# A helical minibinder for a CoA-binding domain-containing protein

A tyrosine, set in a helix with a histidine and an arginine nearby, is the most distinctive residue of this site on a CoA-binding domain-containing protein. An 85-residue minibinder meets the site with its first helix. Every structure and outcome here comes from computation, and no binding has been measured.

Target sequence: MRMNATDVIDEMLREARTIAVVGMSDKPERASFHVAAYLARNGFRVLPVNPVLKRVKVGDAEVDCYPTIEAAYAVTPVDLVDVFRASDAVPGIVDEVLRLGIGYLWLQDGVMHEEAVARAEAAGVKCVQNDCILREHGARA

Starting binder: MVREHEDLRTLVDYALWRVRRDMDSASRRRRREFRQRLRDYVRQVQRFRRRIRRAGSNSPQAREMMRQLEEMERQLRRLLRELDR

Predicted complex (target, then binder):
Amino acid sequence: MRMNATDVIDEMLREARTIAVVGMSDKPERASFHVAAYLARNGFRVLPVNPVLKRVKVGDAEVDCYPTIEAAYAVTPVDLVDVFRASDAVPGIVDEVLRLGIGYLWLQDGVMHEEAVARAEAAGVKCVQNDCILREHGARA
Amino acid sequence: MVREHEDLRTLVDYALWRVRRDMDSASRRRRREFRQRLRDYVRQVQRFRRRIRRAGSNSPQAREMMRQLEEMERQLRRLLRELDR
């Protein structure tokens, strides 16, 4: 039986512990800044990923920012990749997710790439597109 | 405009979550701060709705953004009423 989007969302929120936030921003007007804070305040380990930031605020803490998903993964295995990048970056992110054996991929509001997501799903990755992990988690808490 | 909408939506969702979590145990001062922050977001949502209307688009995308903004405003106003009790 094919799992519907609700079942996939429920599984991802229940099982993920370590989340890489790709496209992490240090600006408080940006969605990634608040979503990272939310996740950290709700018991997830957040590994911020941005190639141009060395450190960034996550919630109340200043933490190391990793240049790549692989760099974050080397410190702590990543369960879920949460993406705030332009949709044309998604195929490369899927390549990394597959190479590292990461099981969950979440594309935030406005981020979608049907072909890349289909490729990830064919390889067994559970995916959400064009949705907000904060909003979905909040609705269930 | 789409990115701005997505960011505002997230900021509002976060504020609603934060206030709902903390309002019942909050001091009078803290509750006043919550009310002011929610009112500020109502104004931001209203400004964004006006911007979409002035742009004049009746595309499905514009209509969906308006629907989401209206829902956000309803949620903010509902929580403001709860804070006033």
């Amino acid at each position: 039986m094919r799992m519907n989007a609700t079942d996939v969302i429920d599984e991802m929120l229940r099982e993920a512990r370590t989340i890489a936030v790709v496209g992490m921003s240090d600006k408080p007007e940006r969605a990634s800044f608040h979503v990272a804070a939310y996740l950290a305040r709700n018991g997830f380990r957040v590994l911020p990923v941005n190639p141009v930031l060395k450190r960034v605020k996550v919630g109340d803490a200043e933490v190391d920012c990793y240049p790549t998903i692989e760099a974050a993964y080397a410190v702590t295995p990543v369960d879920l990749v949460d993406v705030f990048r332009a949709s044309d970056a998604v195929p490369g992110i899927v390549d990394e997710v597959l190479r590292l054996g990461i099981g969950y991929l979440w594309l935030q509001d406005g981020v979608m790439h049907e072909e890349a997501v289909a490729r990830a799903e064919a390889a067994g990755v559970k995916c959400v597109q064009n949705d907000c992990i904060l909003r979905e988690h909040g609705a269930r808490a | 405009m789409v990115r701005e909408h997505e960011d505002l939506r997230t900021l509002v969702d976060y504020a609603l979550w934060r206030v709902r979590r903390d309002m019942d145990s909050a001091s009078r001062r803290r509750r006043r701060e919550f009310r002011q922050r929610l009112r500020d977001y109502v104004r931001q949502v209203q400004r964004f709705r006006r911007r979409i209307r002035r742009a004049g688009s009746n595309s499905p995308q514009a209509r969906e953004m308006m629907r989401q903004l209206e829902e956000m405003e309803r949620q903010l106003r509902r929580l403001l009423r709860e804070l006033d009790r």

Each design makes one or more changes to the template, the best binder so far, and is compared with it. Changes always refer to binder residues.

## The target's D109, R135 and Y38

Problem: Binder R9 forms a salt bridge with target D109 and lies against target R135, despite their shared charge. What does R9A do?

Solution: The modelled interface deteriorates, and no reliable pose emerges. Alanine removes the repulsion, but probably gives up more in reach and contact.

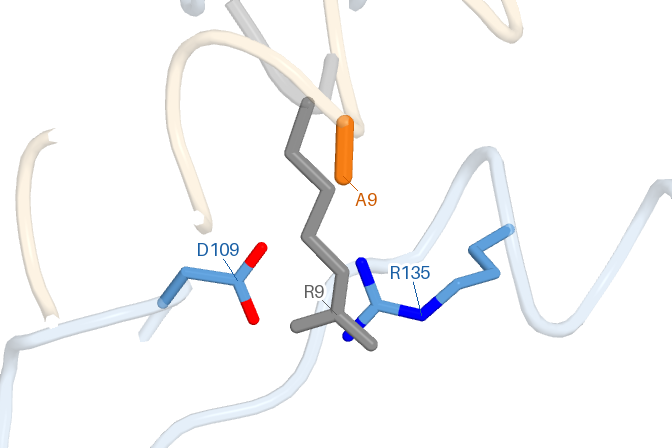
R9A beside target D109 and R135, with the old side chain gray, the new one orange and target residues blue. Throughout, dashed lines are the polar contacts of just the one model drawn; the text goes by what most predictions agree on, which may be fewer bonds.

Problem: R9K keeps a positive charge at that position between target D109 and R135. Can lysine stand in for arginine?

Solution: This design is inferior by the score and cannot be placed with confidence. Charge alone seems insufficient; arginine's flat guanidinium group may matter, since it can stack against another arginine.

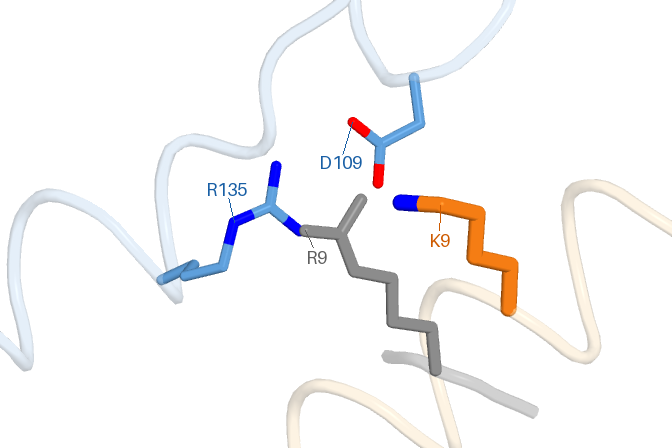
R9K with target D109 and R135.

Problem: Binder R3 sits near the like-charged target R30, and binder E6 rests on target D109. Binder Y14 contacts target H34, Y38 and L134 and hydrogen-bonds to R41. How does R3E+E6A+Y14N fare?

Solution: The modelled interface deteriorates, leaving the pose uncertain. Losing the aromatic ring is a plausible cause, but this design cannot separate the changes.

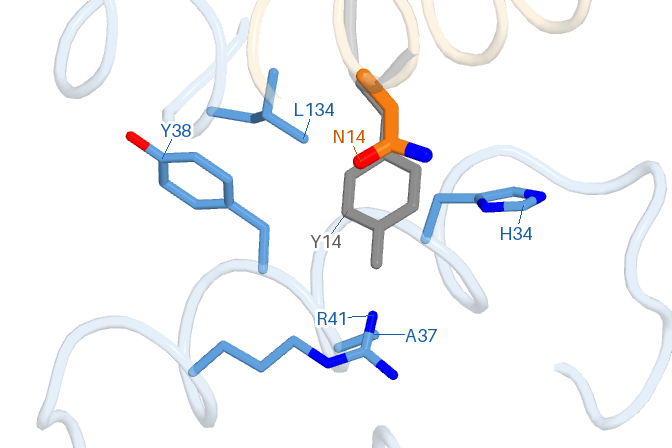
Y14N, laid onto the template's pose, with target H34, Y38, R41 and L134.

Problem: What happens with Y14N alone, which replaces the ring against target H34, Y38 and L134 with a small amide?

Solution: By the score it is inferior too, with no trustworthy pose. This change is enough to do harm, presumably because asparagine cannot cover the same surface.

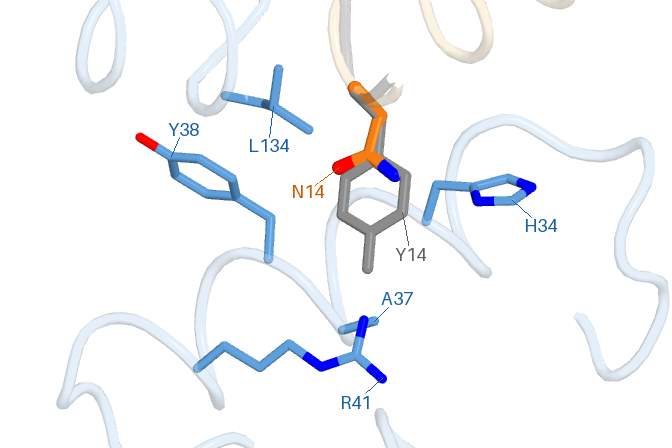
Y14N, overlaid on the template's pose, among target H34, Y38, R41 and L134.

Problem: Binder D7 rests against target R30, forms a salt bridge with it and hydrogen-bonds to the backbone of target A31. What follows from R3H+D7T+R9K, which also replaces the arginines near target R30 and R135?

Solution: The modelled interface deteriorates, and the binder finds no dependable placement. R9K is already unfavorable alone, so the other changes remain hard to judge.

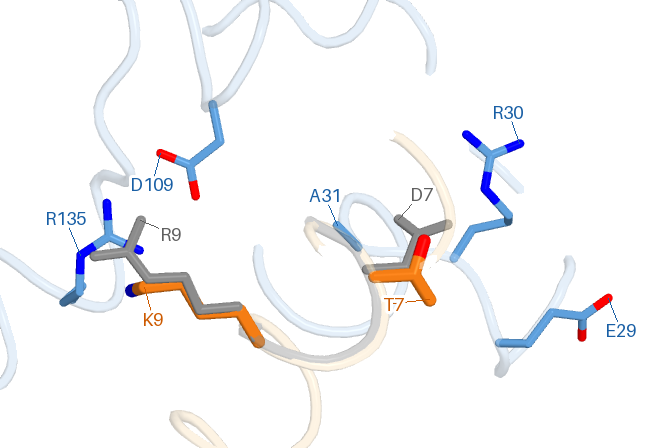
D7T and R9K, laid onto the template's pose, with target R30, A31, D109 and R135.

## From the target's E29 loop to its helices

Problem: Binder L11 leans on target E29 and H34. What does L11Q make of these neighbors?

Solution: The modelled interface improves greatly, and this design becomes the template. Q11 keeps both contacts and adds a hydrogen bond to the backbone of target E29, while binder Y14 now also touches target A37. An amide likely suits this polar edge because it can satisfy a backbone group that leucine can only cover.

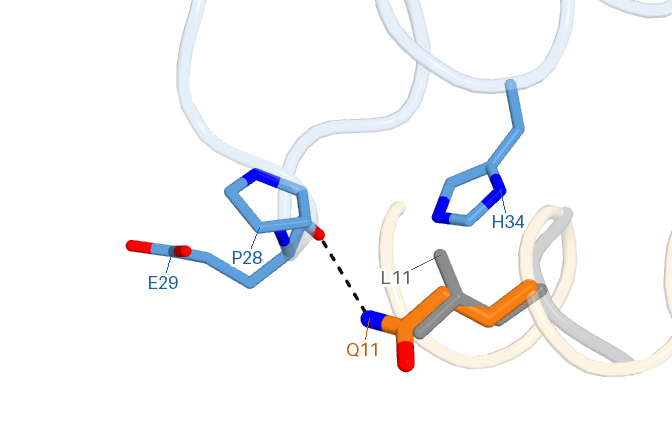
L11Q with target P28, E29 and H34.

Problem: Binder R3 now touches target R30, binder R9 lies between target D109 and R135, and binder D13 forms a salt bridge with that R135. Where does R3E+R9K+D13W lead?

Solution: It is far inferior by the score, with no convincing pose. The design includes the unfavorable R9K, so it gives no separate verdict on the glutamate or the tryptophan.

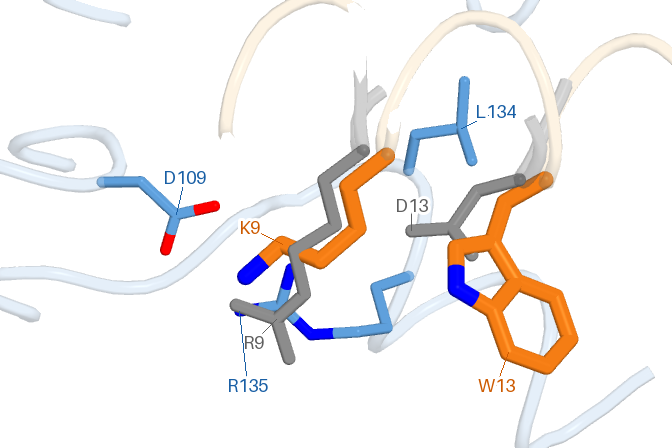
R9K and D13W with target D109, L134 and R135.

Problem: Binder Y14 lies against target H34, A37, Y38 and L134. How does Y14V, a compact hydrophobic replacement, compare?

Solution: The modelled interface deteriorates sharply, and the placement becomes unreliable. Valine is probably too short to span the patch, suggesting that hydrophobicity without size is insufficient.

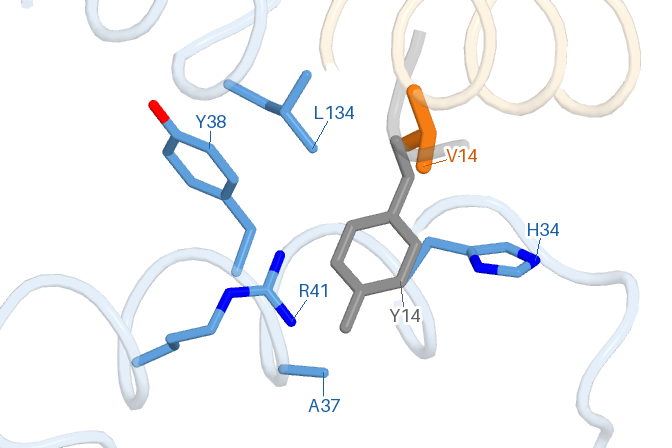
Y14V among target H34, A37, Y38 and L134.

Problem: D7N+Y14D+E64A alters the binder's aspartate against target E29, R30 and A31, its tyrosine on the patch around target Y38, and a third-helix glutamate with no steady target contact. What is the result?

Solution: The score puts it far below the template, and no pose is secure. A small, charged residue in place of the ring probably fits poorly, although the neutralized D7 could contribute too.

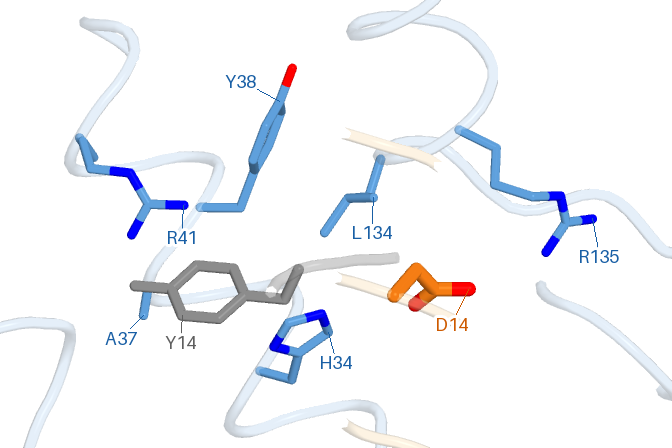
Y14D with target H34, A37, Y38, R41 and L134.

Problem: Binder E6 touches target D109, D13 pairs with target R135, and E64 has no steady partner on the target. What does E6N+D13W+E64Q do?

Solution: This design is far superior by the score and takes over as the template, with Q11 retained. N6 still touches target D109, W13 lies against target R135, and Q64 stays out of steady contact. Asparagine may relieve crowding of negative charges, and tryptophan may offer the arginine a cation–π surface, but no change can be credited individually.

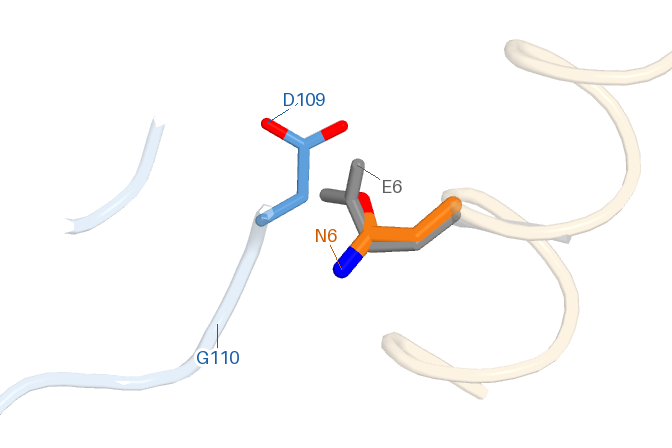
E6N beside target D109 and G110.

## The arginines around the site

Problem: Binder D7 holds a salt bridge to target R30 and a hydrogen bond to the backbone of target A31. How does the longer, neutral side chain of D7Q fare?

Solution: The modelled interface deteriorates markedly. Q7 still touches target R30, but both polar links disappear, and binder R3 loses its contact with R30 as well. Aspartate's charge and short reach both appear useful.

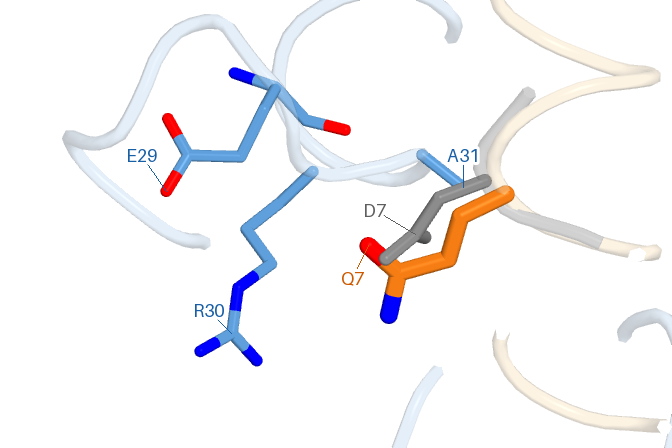
D7Q with target E29, R30 and A31.

Problem: In this template, binder R9 lies against target R135 without a salt bridge to target D109. What does R9V do here?

Solution: By the score, it is much inferior. V9 only grazes target R135. The long arginine side chain seems to supply contact worth more than the cost of neighboring positive charges.

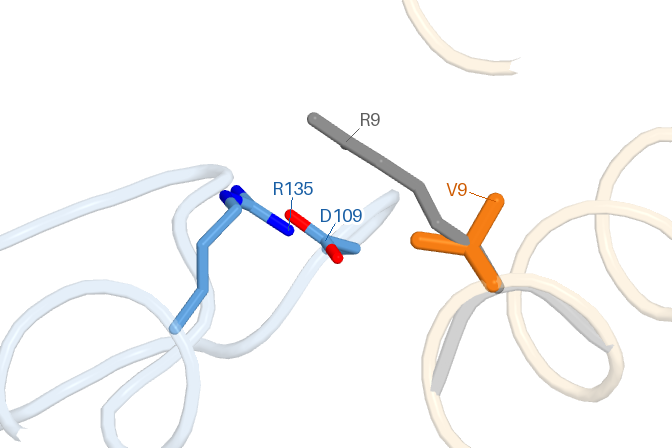
R9V with target D109 and R135.

Problem: Binder R9 rests on target R135, and Q11 touches target H34 and E29, bonding to the latter's backbone. Binder R21 is near the like-charged target R41. What comes of R9E+Q11S+R21E?

Solution: The modelled interface deteriorates a great deal. E9 leaves target R135 and sits near the like-charged target D109. S11 hydrogen-bonds to target H34 but loses E29. E21 finds no steady partner, although binder R18 now touches target R41. The losses at positions 9 and 11 probably outweigh the new contacts, in unknown proportions.

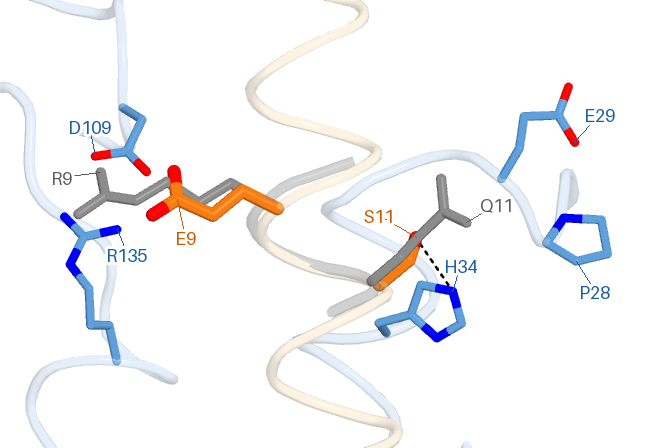
Q11S and R9E with target E29, H34, D109 and R135.

Problem: R21Q alone removes the binder's positive charge at position 21, near target R41. Does that matter?

Solution: The modelled interface is essentially unchanged, so the template keeps R21. Q21 makes no steady target contact. Any repulsion here is probably weak, as may happen when flexible side chains can move apart in water.

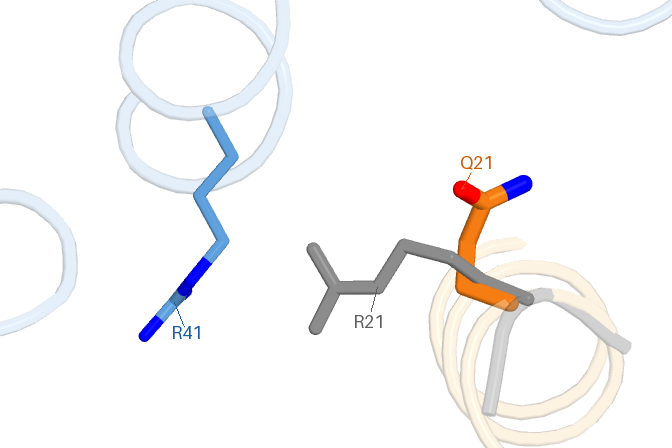
R21Q near target R41.

Problem: D7N keeps the shape of the binder aspartate that meets target R30 and A31, but removes its charge. How does it compare?

Solution: The design is inferior by the score. N7 retains the contact with target R30 and the backbone hydrogen bond to target A31, but the salt bridge goes, as does binder R3's contact with R30. The loss is smaller than with glutamine, suggesting that length secures the hydrogen bond while charge adds something further.

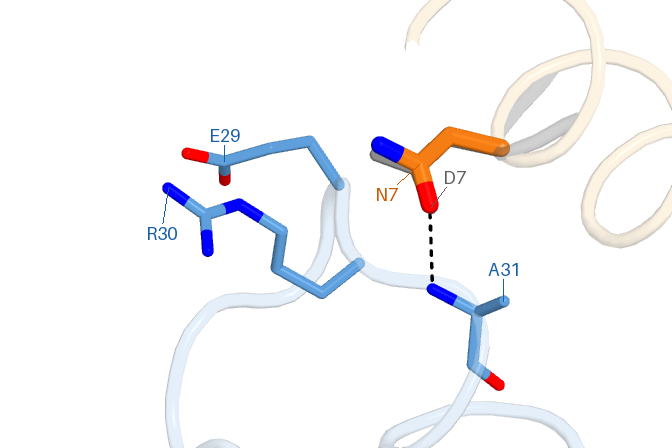
D7N beside target E29, R30 and A31.

## Along the binder's first helix

Problem: Binder R3 touches target R30, and Q11 meets target E29 and H34. Binder Y14 covers the patch around target Y38 and hydrogen-bonds to R41. What does R3K+Q11P+Y14L produce?

Solution: The modelled interface deteriorates severely, and no pose can be trusted. Proline could distort the helix as well as removing the amide, while leucine lacks tyrosine's ring and hydroxyl. Their separate costs are unknown.

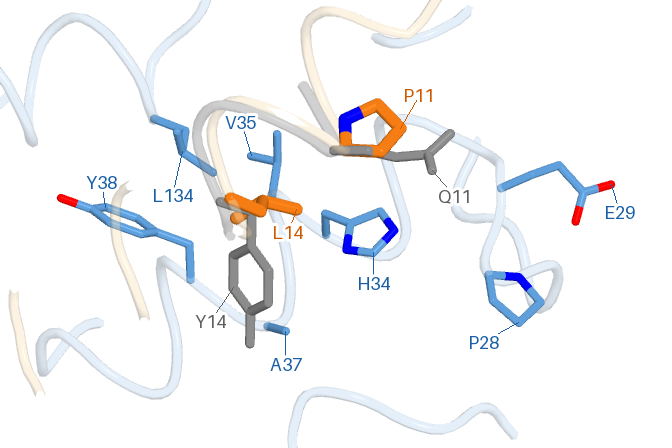
Y14L and Q11P, laid onto the template's pose, with target E29, H34, A37, Y38 and L134.

Problem: N6L+D7A+R21L puts nonpolar residues where binder N6 touches target D109, D7 bonds to target R30 and A31, and R21 approaches target R41. How does the site respond?

Solution: This design is far inferior by the score and lacks a credible pose. Alanine can make neither of D7's polar links, a likely cause, though the leucines are not tested separately.

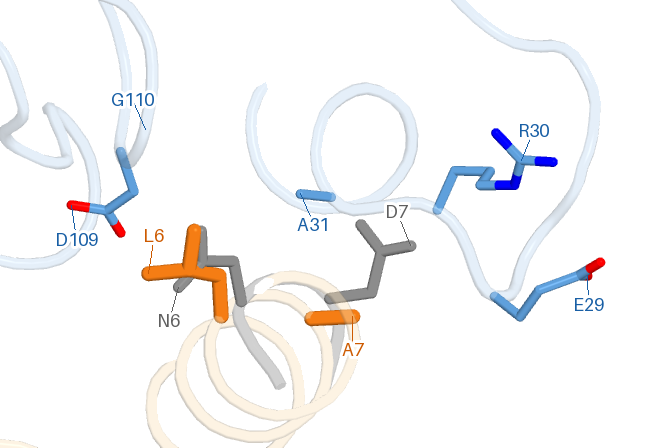
D7A and N6L with target R30, A31 and D109.

Problem: Binder R3 contacts target R30, T10 sits on target A31, and W17 lies against target Y38 and R41. What is the effect of R3W+T10M+W17V?

Solution: A large deterioration of the modelled interface follows, with the placement unresolved. Methionine may crowd a close contact, and valine offers much less surface than tryptophan, but neither explanation is isolated.

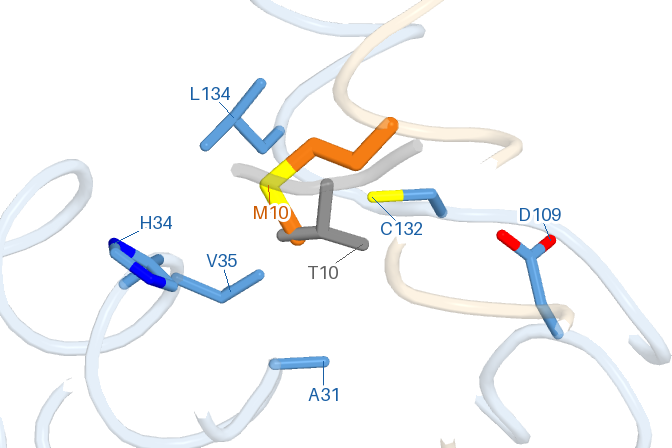
T10M with target A31, H34, V35 and L134.

Problem: R3I+D7Q+R9E replaces the binder's R3 and D7, both against target R30, and its R9, against target R135. How does this combination do?

Solution: It is much inferior by the score, and the pose is uncertain. D7Q is costly alone, and no replacement for R9 has appeared in a superior design, so the part played by isoleucine cannot be read.

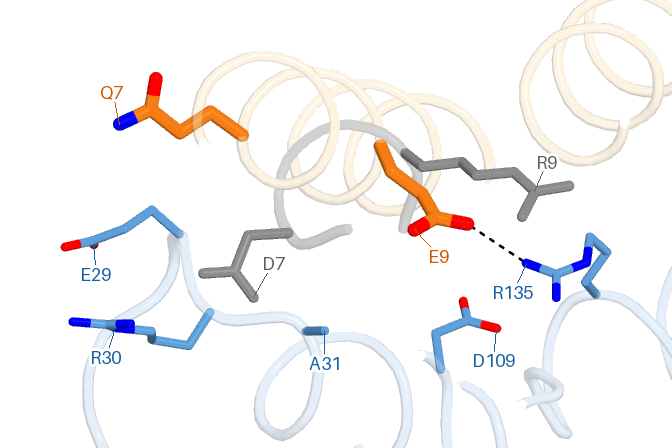
R9E and D7Q with target R30, A31, D109 and R135.

## What the target wants

The best design carries E6N+L11Q+D13W+E64Q. It is far superior to the start by the score, and its interface is predicted with confidence.

Final binder: MVREHNDLRTQVWYALWRVRRDMDSASRRRRREFRQRLRDYVRQVQRFRRRIRRAGSNSPQARQMMRQLEEMERQLRRLLRELDR

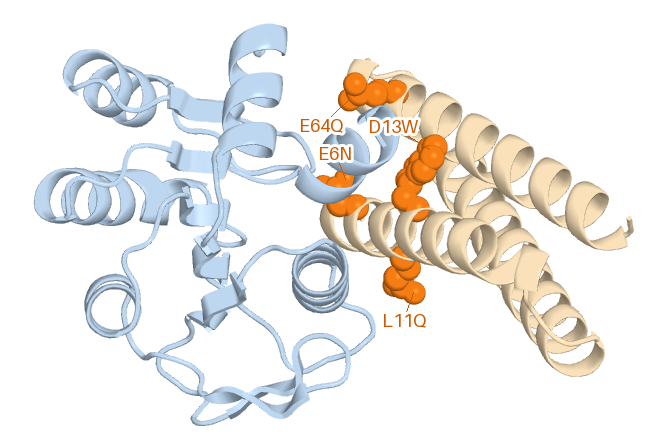
The final complex, with the target pale blue, the binder pale orange and side chains that differ from the start as orange spheres.

The predictions favor a binder helix with polar links to the target's E29–A31 stretch and large side chains against its helices. Binder position 7 wants a short, acidic residue that reaches both target R30 and the backbone of A31. Position 11 does far better with glutamine, bonded to the backbone of target E29, than with leucine. Position 14 favors tyrosine across target H34, A37, Y38 and L134, and position 9 favors arginine against target R135.

Support is less direct for the binder's N6 by target D109 and W13 on target R135, which arrive together with Q64. The same caution applies to binder T10 on target A31 and W17 on target Y38 and R41, which are changed only in combination. Binder position 21 accepts arginine or glutamine about equally.

The models argue against shrinking the binder's Y14, neutralizing or lengthening its D7, and replacing its R9 merely because a like charge sits nearby.